The starting design is a 64-residue minibinder of two helices, set against a DUF4760 domain-containing protein from Planctobacterium marinum. Every structure and every verdict on binding here comes from computation; none has been measured.

Target sequence: MNFEMLGNFGDFVGGIAVVITLAYLGYQIRQNTKEVRNNSIQALLERSIHLFEDNINSPLPEILDKLDNGLTINQADRWRLEMFVRRNFQLYELVYLKHKECRISQQVMDAYKRRMLATMERQYFADCWPMVKQFYTEDFANYVDSLEK

Starting binder: SAEREAEKRRALWQLKLEYDFVDVIVELLKALNKDIDDPDLKAIIAALKERMEELKRMMEEVRS

Structure prediction before any mutation:
Amino acid sequence: MNFEMLGNFGDFVGGIAVVITLAYLGYQIRQNTKEVRNNSIQALLERSIHLFEDNINSPLPEILDKLDNGLTINQADRWRLEMFVRRNFQLYELVYLKHKECRISQQVMDAYKRRMLATMERQYFADCWPMVKQFYTEDFANYVDSLEK
Amino acid sequence: SAEREAEKRRALWQLKLEYDFVDVIVELLKALNKDIDDPDLKAIIAALKERMEELKRMMEEVRS
Repeated sequence: MNFEMLGNFGDFVGGIAVVITLAYLGYQIRQNTKEVRNNSIQALLERSIHLFEDNINSPLPEILDKLDNGLTINQADRWRLEMFVRRNFQLYELVYLKHKECRISQQVMDAYKRRMLATMERQYFADCWPMVKQFYTEDFANYVDSLEK
Repeated sequence: SAEREAEKRRALWQLKLEYDFVDVIVELLKALNKDIDDPDLKAIIAALKERMEELKRMMEEVRS
């Protein structure tokens, strides 16, 4: 891929083009991977792409818009909010555990930590955490609690 | 109008979602590149970093 092709990459519908490119890359990496650390990175890559695909097509922006305007949401929408938080934190737990096993770098851990903190900045998501934290290891749940204050 | 503000919020949410996604992908690919050292992978990382800068500009434009 040269710089001219990279410029044209920006002309595509951003999210879809990125996902397609990363899926193709994931396939190529799978064909060439030989090491345990690379397997952990590939697992995180695949999980992160899948989560992004789920989120980009979700009705979550409409749900958040209702909440920002003080409107009530139904139980199905509350479930969607909780599942969004659960799916994101499932990925954060995987990253945390792999980092403790020395299978990923501090730089990768820090990137996902930034995402976790950004998720919690929105009060509606922060309010979900006490309700969903029972689904994670105690070690991870305590770690998250220590970050929120 | 309320409809226009809702559209701006949706746009910002989707741009932020893509930015956050690309940010973690860049770090994953950088970590992988330490082991593989592949020029095509380096080009992809550079393109994604450039996309991140573009997303920042787009978010600023929507806010204004």

The binder lays its first helix across a mostly helical site. At one end, its R9 and R10 form salt bridges with target D68 and E62. Along the middle, its W13, L17, F21, V24, I25 and L28 meet largely nonpolar surface, while its D23 pairs with target R114 and R115. Further on, binder L32 rests against target I29, N38 and I41. The second helix touches target L25 through L41 and I44. All changes are to the binder, and each variant is built on the current lead, initially this design.

What does E54F, in the second helix, do to binding?

Prediction: Computed binding goes down. Neither the glutamate nor the phenylalanine keeps a steady hold on the target. Elsewhere, binder R51 gains a hydrogen bond to the backbone of target D11, while binder F21 loses target V18. The contacts give no clear explanation, and the change is dropped.

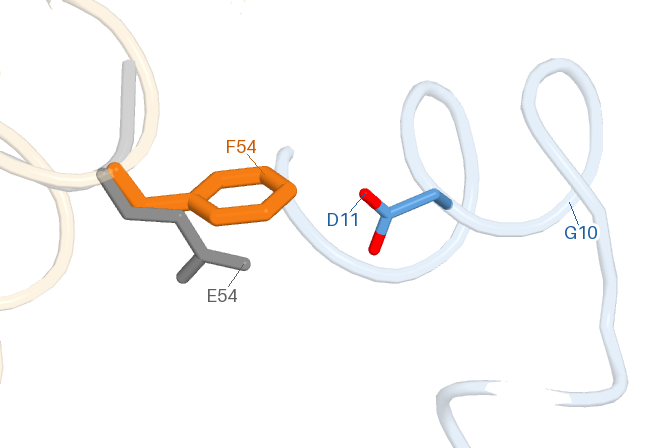
E54F near target G10 and D11, with the old side chain gray, the new one orange and target residues blue. Only one of the repeated predictions is pictured each time, with dashes for its possible hydrogen bonds; a bond that most other predictions lack is treated as absent in the text.

How does a variant with A6M, E18P and L32V fare?

Prediction: The modelled interaction gets far weaker, with no reliable pose. In the lead, A6 grazes target D65, E18 lies against target G14 and F52, and L32 against target I29, N38 and I41. Proline may disrupt the first helix and valine has less reach than leucine, but neither can be blamed separately.

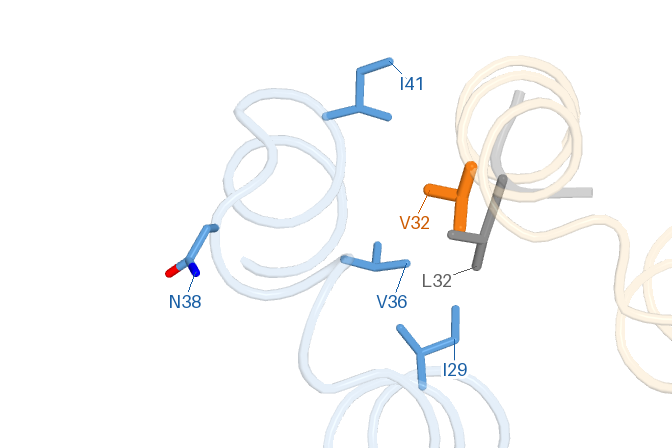
L32V with target I29, V36, N38 and I41.

What follows from combining D20W, L29M and A31T?

Prediction: The set is predicted to be very harmful, and the binder cannot be placed with confidence. Originally D20 leans on target R115, L29 meets target L25, and A31 just reaches target I41 and V108. Tryptophan's bulk or threonine's branching might fit poorly, though the cause remains unresolved.

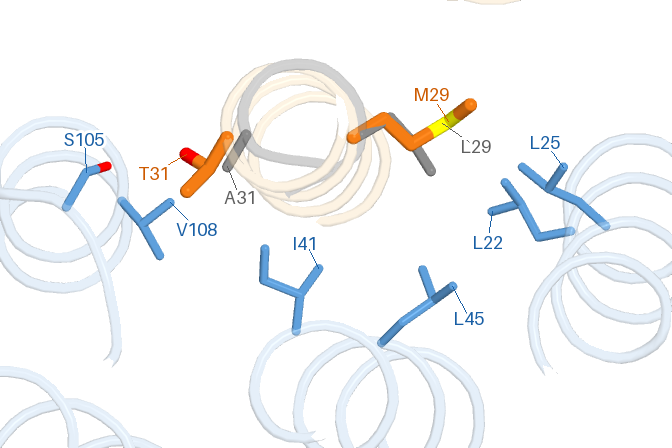
L29M and A31T, laid onto the earlier pose, with target L25, I41 and V108.

What happens with V24A, E27D and L48Y?

Prediction: Computed binding falls steeply, leaving no trustworthy pose. The first two changes shorten side chains that contact the target: V24 at A111, Y112 and R115, and E27 at A111. The third enlarges a second-helix residue that only brushes target L22. Lost packing and added crowding are both plausible.

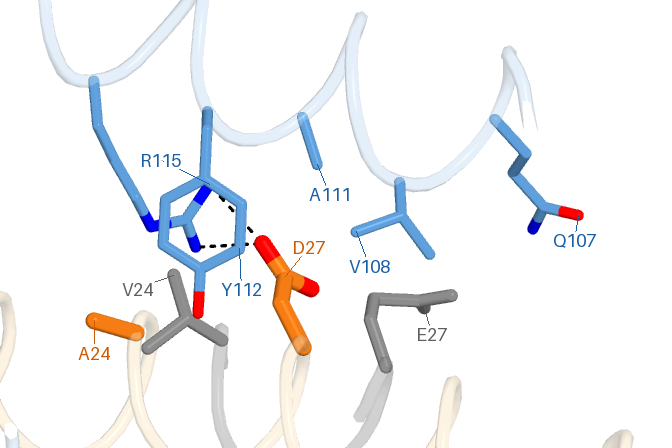
V24A and E27D with target A111, Y112 and R115.

How do R10Q and D20Y affect the interaction?

Prediction: The variant is predicted to bind more tightly, in a shifted pose. Q10 gives up arginine's salt bridge with target E62 and makes only glancing contacts. Y20 extends from target R115 to R114 and A118 as well; an aromatic ring can lie well along arginine side chains, which may explain the gain. Binder K16 also pairs with target E121, while binder L17 loses target F52 and N55. Both changes enter the current lead.

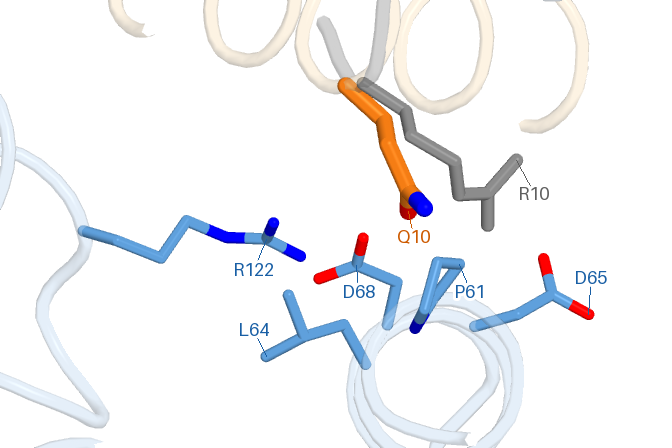
R10Q, with the old binder laid onto the new pose, near target P61, L64, D68 and R122.

What is the effect of K8Q with E27R?

Prediction: The modelled interaction gets weaker. Q8 loses lysine's contact with target F3. R27 keeps target A111 but loses V108, and brings a positive charge close to target R114. Repulsion is a reasonable suspect, although the loss at position 8 could contribute.

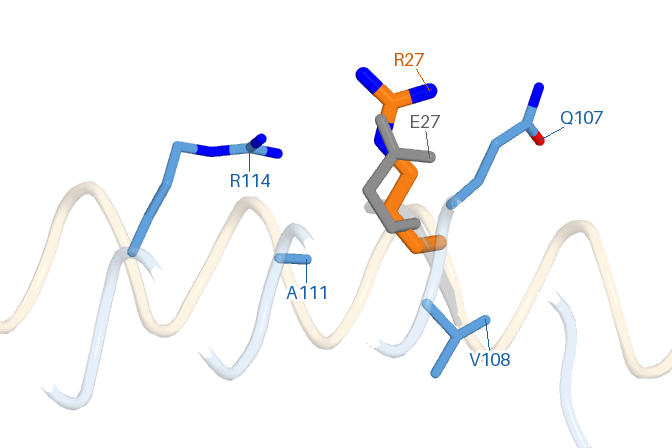
E27R with target V108, A111 and R114.

Where do D23E, I25F and L28V leave binding?

Prediction: It is predicted to be far weaker, and no dependable pose emerges. In the lead, D23 pairs with target R114, I25 touches target L45, and L28 nests among target I41, L44, L45, V108 and Y112. Enlarging one nonpolar side chain while shortening its neighbor may spoil the fit.

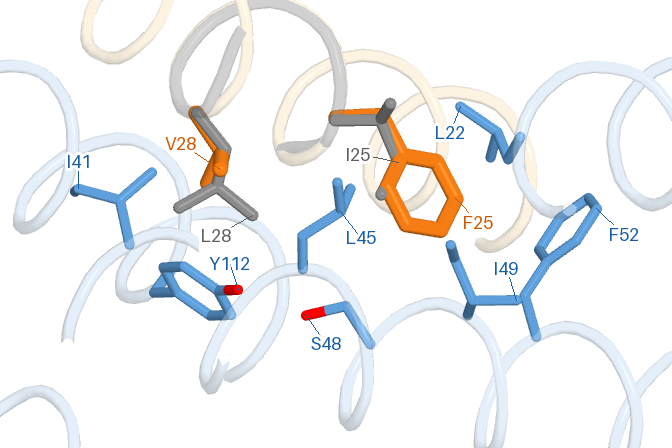
I25F and L28V with target I41, L45 and Y112.

What if L28V is paired with Q10L instead?

Prediction: Computed binding again goes down sharply. L10 settles against target P61, L64 and D65, but V28 retains only target L45 and V108, letting go of I41, L44 and Y112. Valine appears too short to fill this hydrophobic pocket, though its effect is not isolated. The lead keeps Q10 and L28.

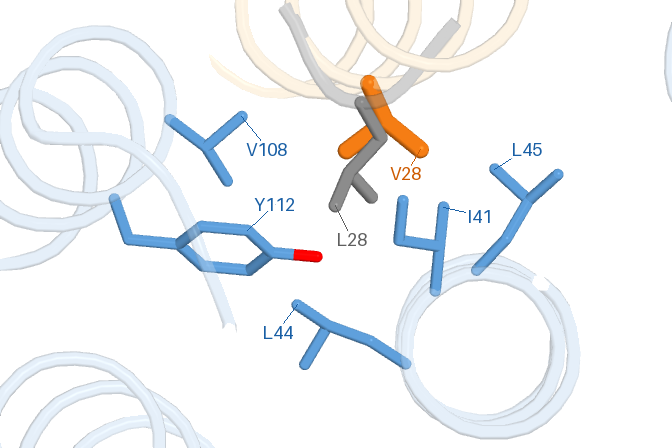
L28V with target I41, L44, L45, V108 and Y112.

What does A31Q do on its own?

Prediction: The change is predicted to be helpful. Alanine scarcely reaches target I41 and V108. Glutamine lies against target I41 and I104 and hydrogen-bonds to S105 and to the backbone of R103 and S105. Loops often leave backbone groups available, and glutamine seems to have the length and the amide to use them. Q31 is carried forward.

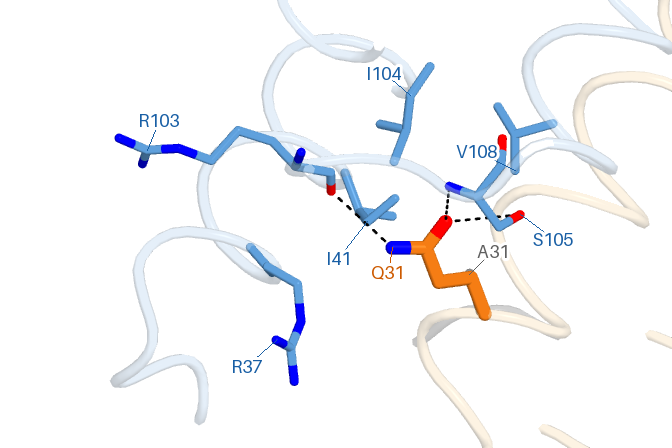
A31Q with target I41, R103, I104 and S105.

How does the combination L15Q, L41E and R51H perform?

Prediction: It is predicted to bind more weakly, and the pose moves. Q15 gains a hydrogen bond to target D11, while H51 trades faint contacts for another at target Y24. E41, where leucine had no steady partner, bonds to the backbone of target K34, E35 and V36 but sits near the like charge of target E35. Binder L29 and I44 lose target L45 and L25, respectively. Repulsion and lost packing may outweigh the new bonds.

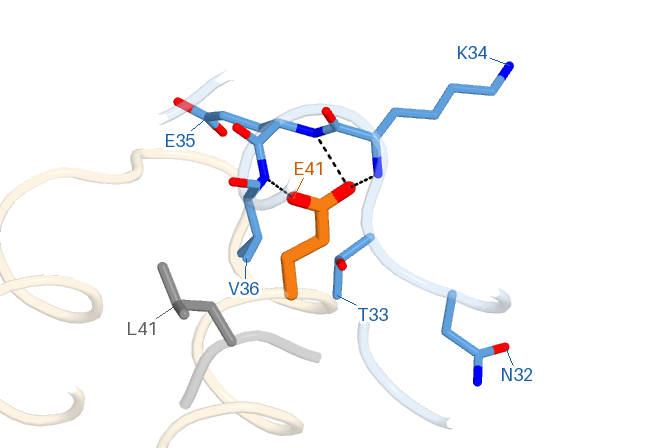
L41E, with the old binder laid onto the new pose, near target T33, K34, E35 and V36.

What comes of L17Y, E27K and L28A?

Prediction: The modelled interaction gets much weaker. Y17, replacing a leucine with no steady contact, reaches target F52, N55 and F84 and hydrogen-bonds to R115. However, A28 keeps only target L45, and K27 puts positive charge beside target R114. An emptied pocket and repulsion would both fit the earlier results at these positions.

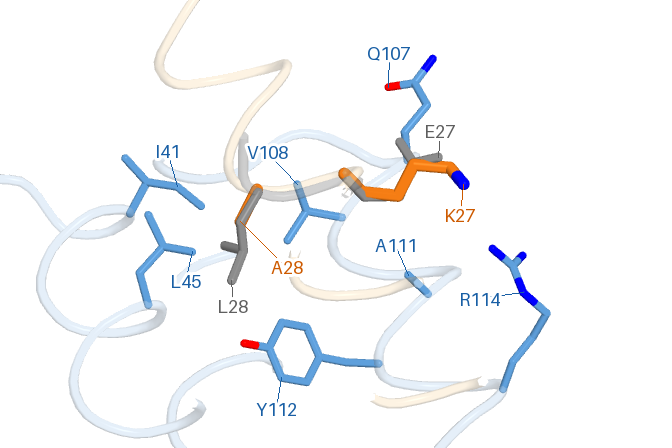
L28A and E27K with target L45, V108, Y112 and R114.

How does binding respond to R4E?

Prediction: The change is predicted to be harmless, with no clear benefit. Neither side chain engages the target steadily, which probably explains why reversing the charge matters so little. The lead retains R4.

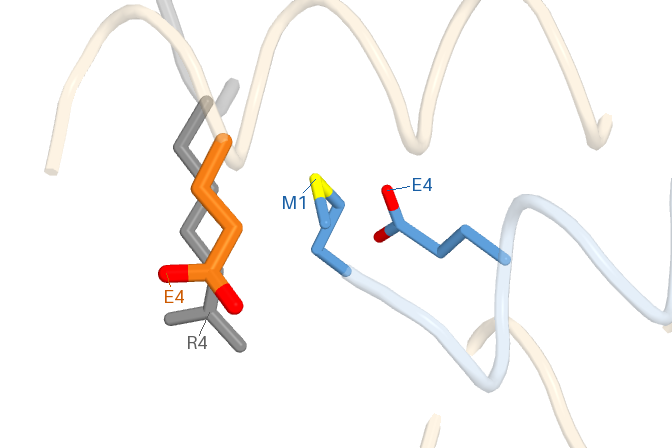
R4E near target M1 and E4.

What is the result of A11L?

Prediction: Computed binding stays about level. Leucine reaches target G7, where alanine had no stable contact, and binder R51 picks up target G14, but binder E7 comes near the like charge of target E4. The added packing may be too peripheral to matter, and A11 stays.

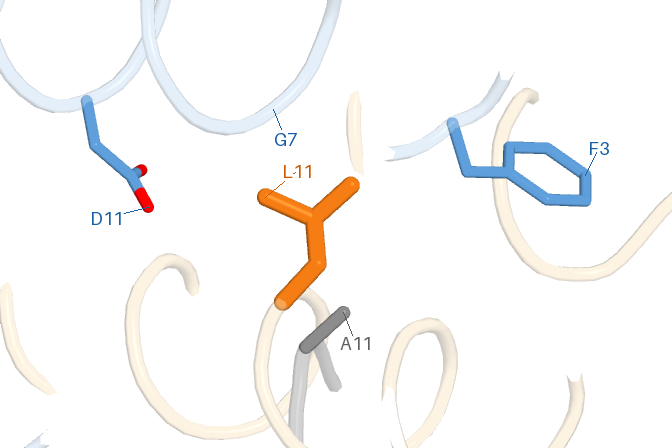
A11L with target F3, G7 and D11.

What do Q14L, L17R and D35E do together?

Prediction: Computed binding goes up. L14 meets target F9, whereas glutamine only grazed target P61, and R17 gains contact with target N55. Binder E35 loses aspartate's salt bridge to target R37, but also escapes the like charge of target E35. Added packing and less repulsion may each help. All three pass into the current lead.

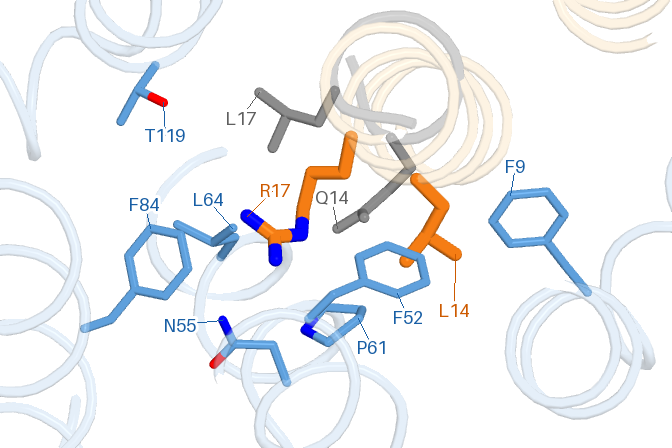
L17R and Q14L with target F9, N55 and P61.

How does a variant carrying A6F, Q31N and I36R compare?

Prediction: The modelled interaction weakens as the pose shifts. F6 lies against the acidic target E62 and D65, and R36 exchanges isoleucine's packing on target V36 for fleeting contacts. N31 keeps a hydrogen bond to the backbone of target S105 but loses glutamine's others. The shorter amide may not span the loop, and new salt bridges elsewhere apparently do not compensate.

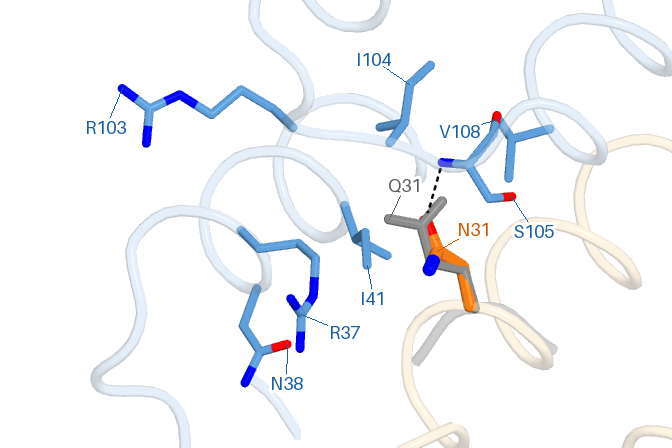
Q31N with target I41, R103, S105 and V108.

What happens on making A6S, R17E and I25V?

Prediction: The variant is predicted to bind more tightly. S6 turns a faint touch on target D65 into a hydrogen bond, and binder R9 now engages target D65 and N69. E17 goes from simply touching target N55 to hydrogen-bonding with it, and forms a salt bridge with R115, suggesting that an acid suits this spot. V25 keeps target L45 and adds L22. Some packing is lost elsewhere, and the credit cannot be divided. All three are kept.

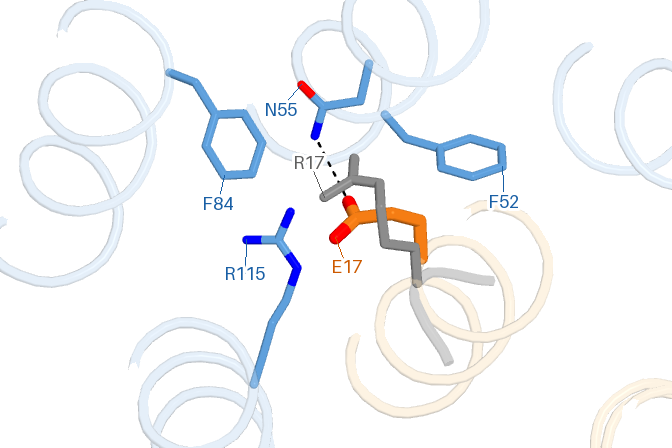
R17E with target F52, N55, F84 and R115.

What is the outcome of Q10R, L41Y and R51K?

Prediction: The set is predicted to be harmful, and the binder shifts. R10 restores the salt bridge with target E62 but loses glutamine's contact with D65. Y41 leaves target L25 for G26, I29 and the backbone of R30, while K51 reaches target V19. Binder L14 loses target P61. The contacts do not single out a cause.

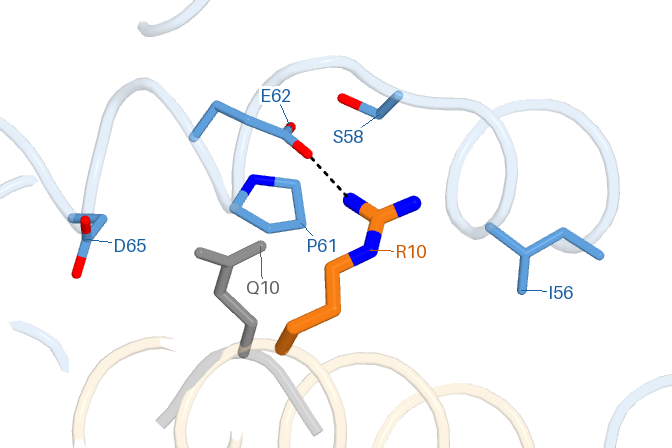
Q10R with target P61, E62 and D65.

How do L29I, Q31W and M58R affect binding?

Prediction: Computed binding goes down. I29 keeps leucine's contact with target L25, and R58 turns a light touch on target D11 into a salt bridge. W31 covers more of the target around its R103–S105 loop but makes none of glutamine's hydrogen bonds, and binder L28 loses target Y112. Bulk seems a poor substitute for those bonds.

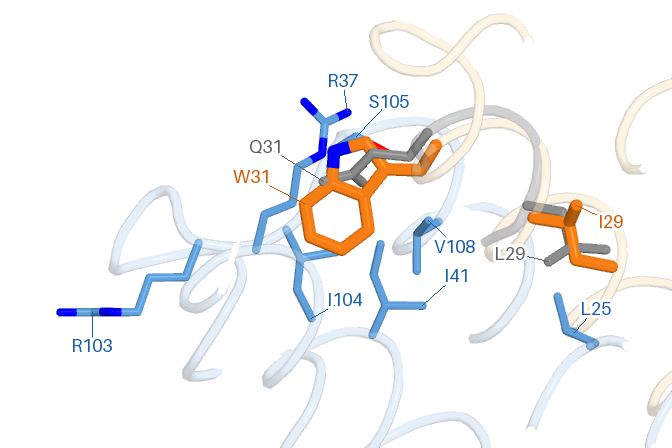
Q31W and L29I with target L25, I41, R103 and S105.

The best design overall is the lead produced by A6S, R17E and I25V. Relative to the start it carries A6S, R10Q, Q14L, L17E, D20Y, I25V, A31Q and D35E, and it is predicted to bind far more tightly, with a confidently modelled interface.

Final binder: SAERESEKRQALWLLKEEYYFVDVVVELLKQLNKEIDDPDLKAIIAALKERMEELKRMMEEVRS

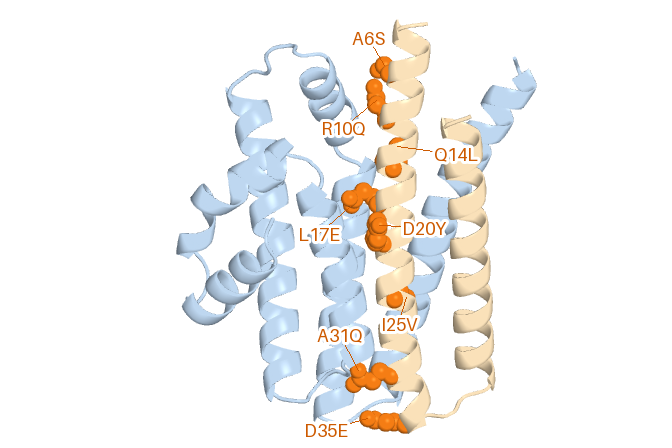
The whole final complex, with the target pale blue, the binder pale orange and side chains that differ from the start as orange spheres.

For this target, the predictions favor a helix with a nonpolar stripe: binder W13 and L14 near target P61, F21 against target V18, I49 and F52, and valines at 24 and 25. Leucine at 28 fills the pocket between target I41, L45 and Y112, with binder L29 and L32 continuing the stripe.

Around it, they favor glutamine at 31 for the target's R103–S105 loop, the only gain traced to a single change. With less certainty, they favor tyrosine at 20 and acids at 17, 23 and 27 near target R114 and R115, plus serine at 6 and arginine at 9 facing target D65. They argue against shortening L28, placing positive charge at 27, replacing Q31 with a shorter or bulkier residue, and putting proline mid-helix, although each of these was tried only alongside other changes.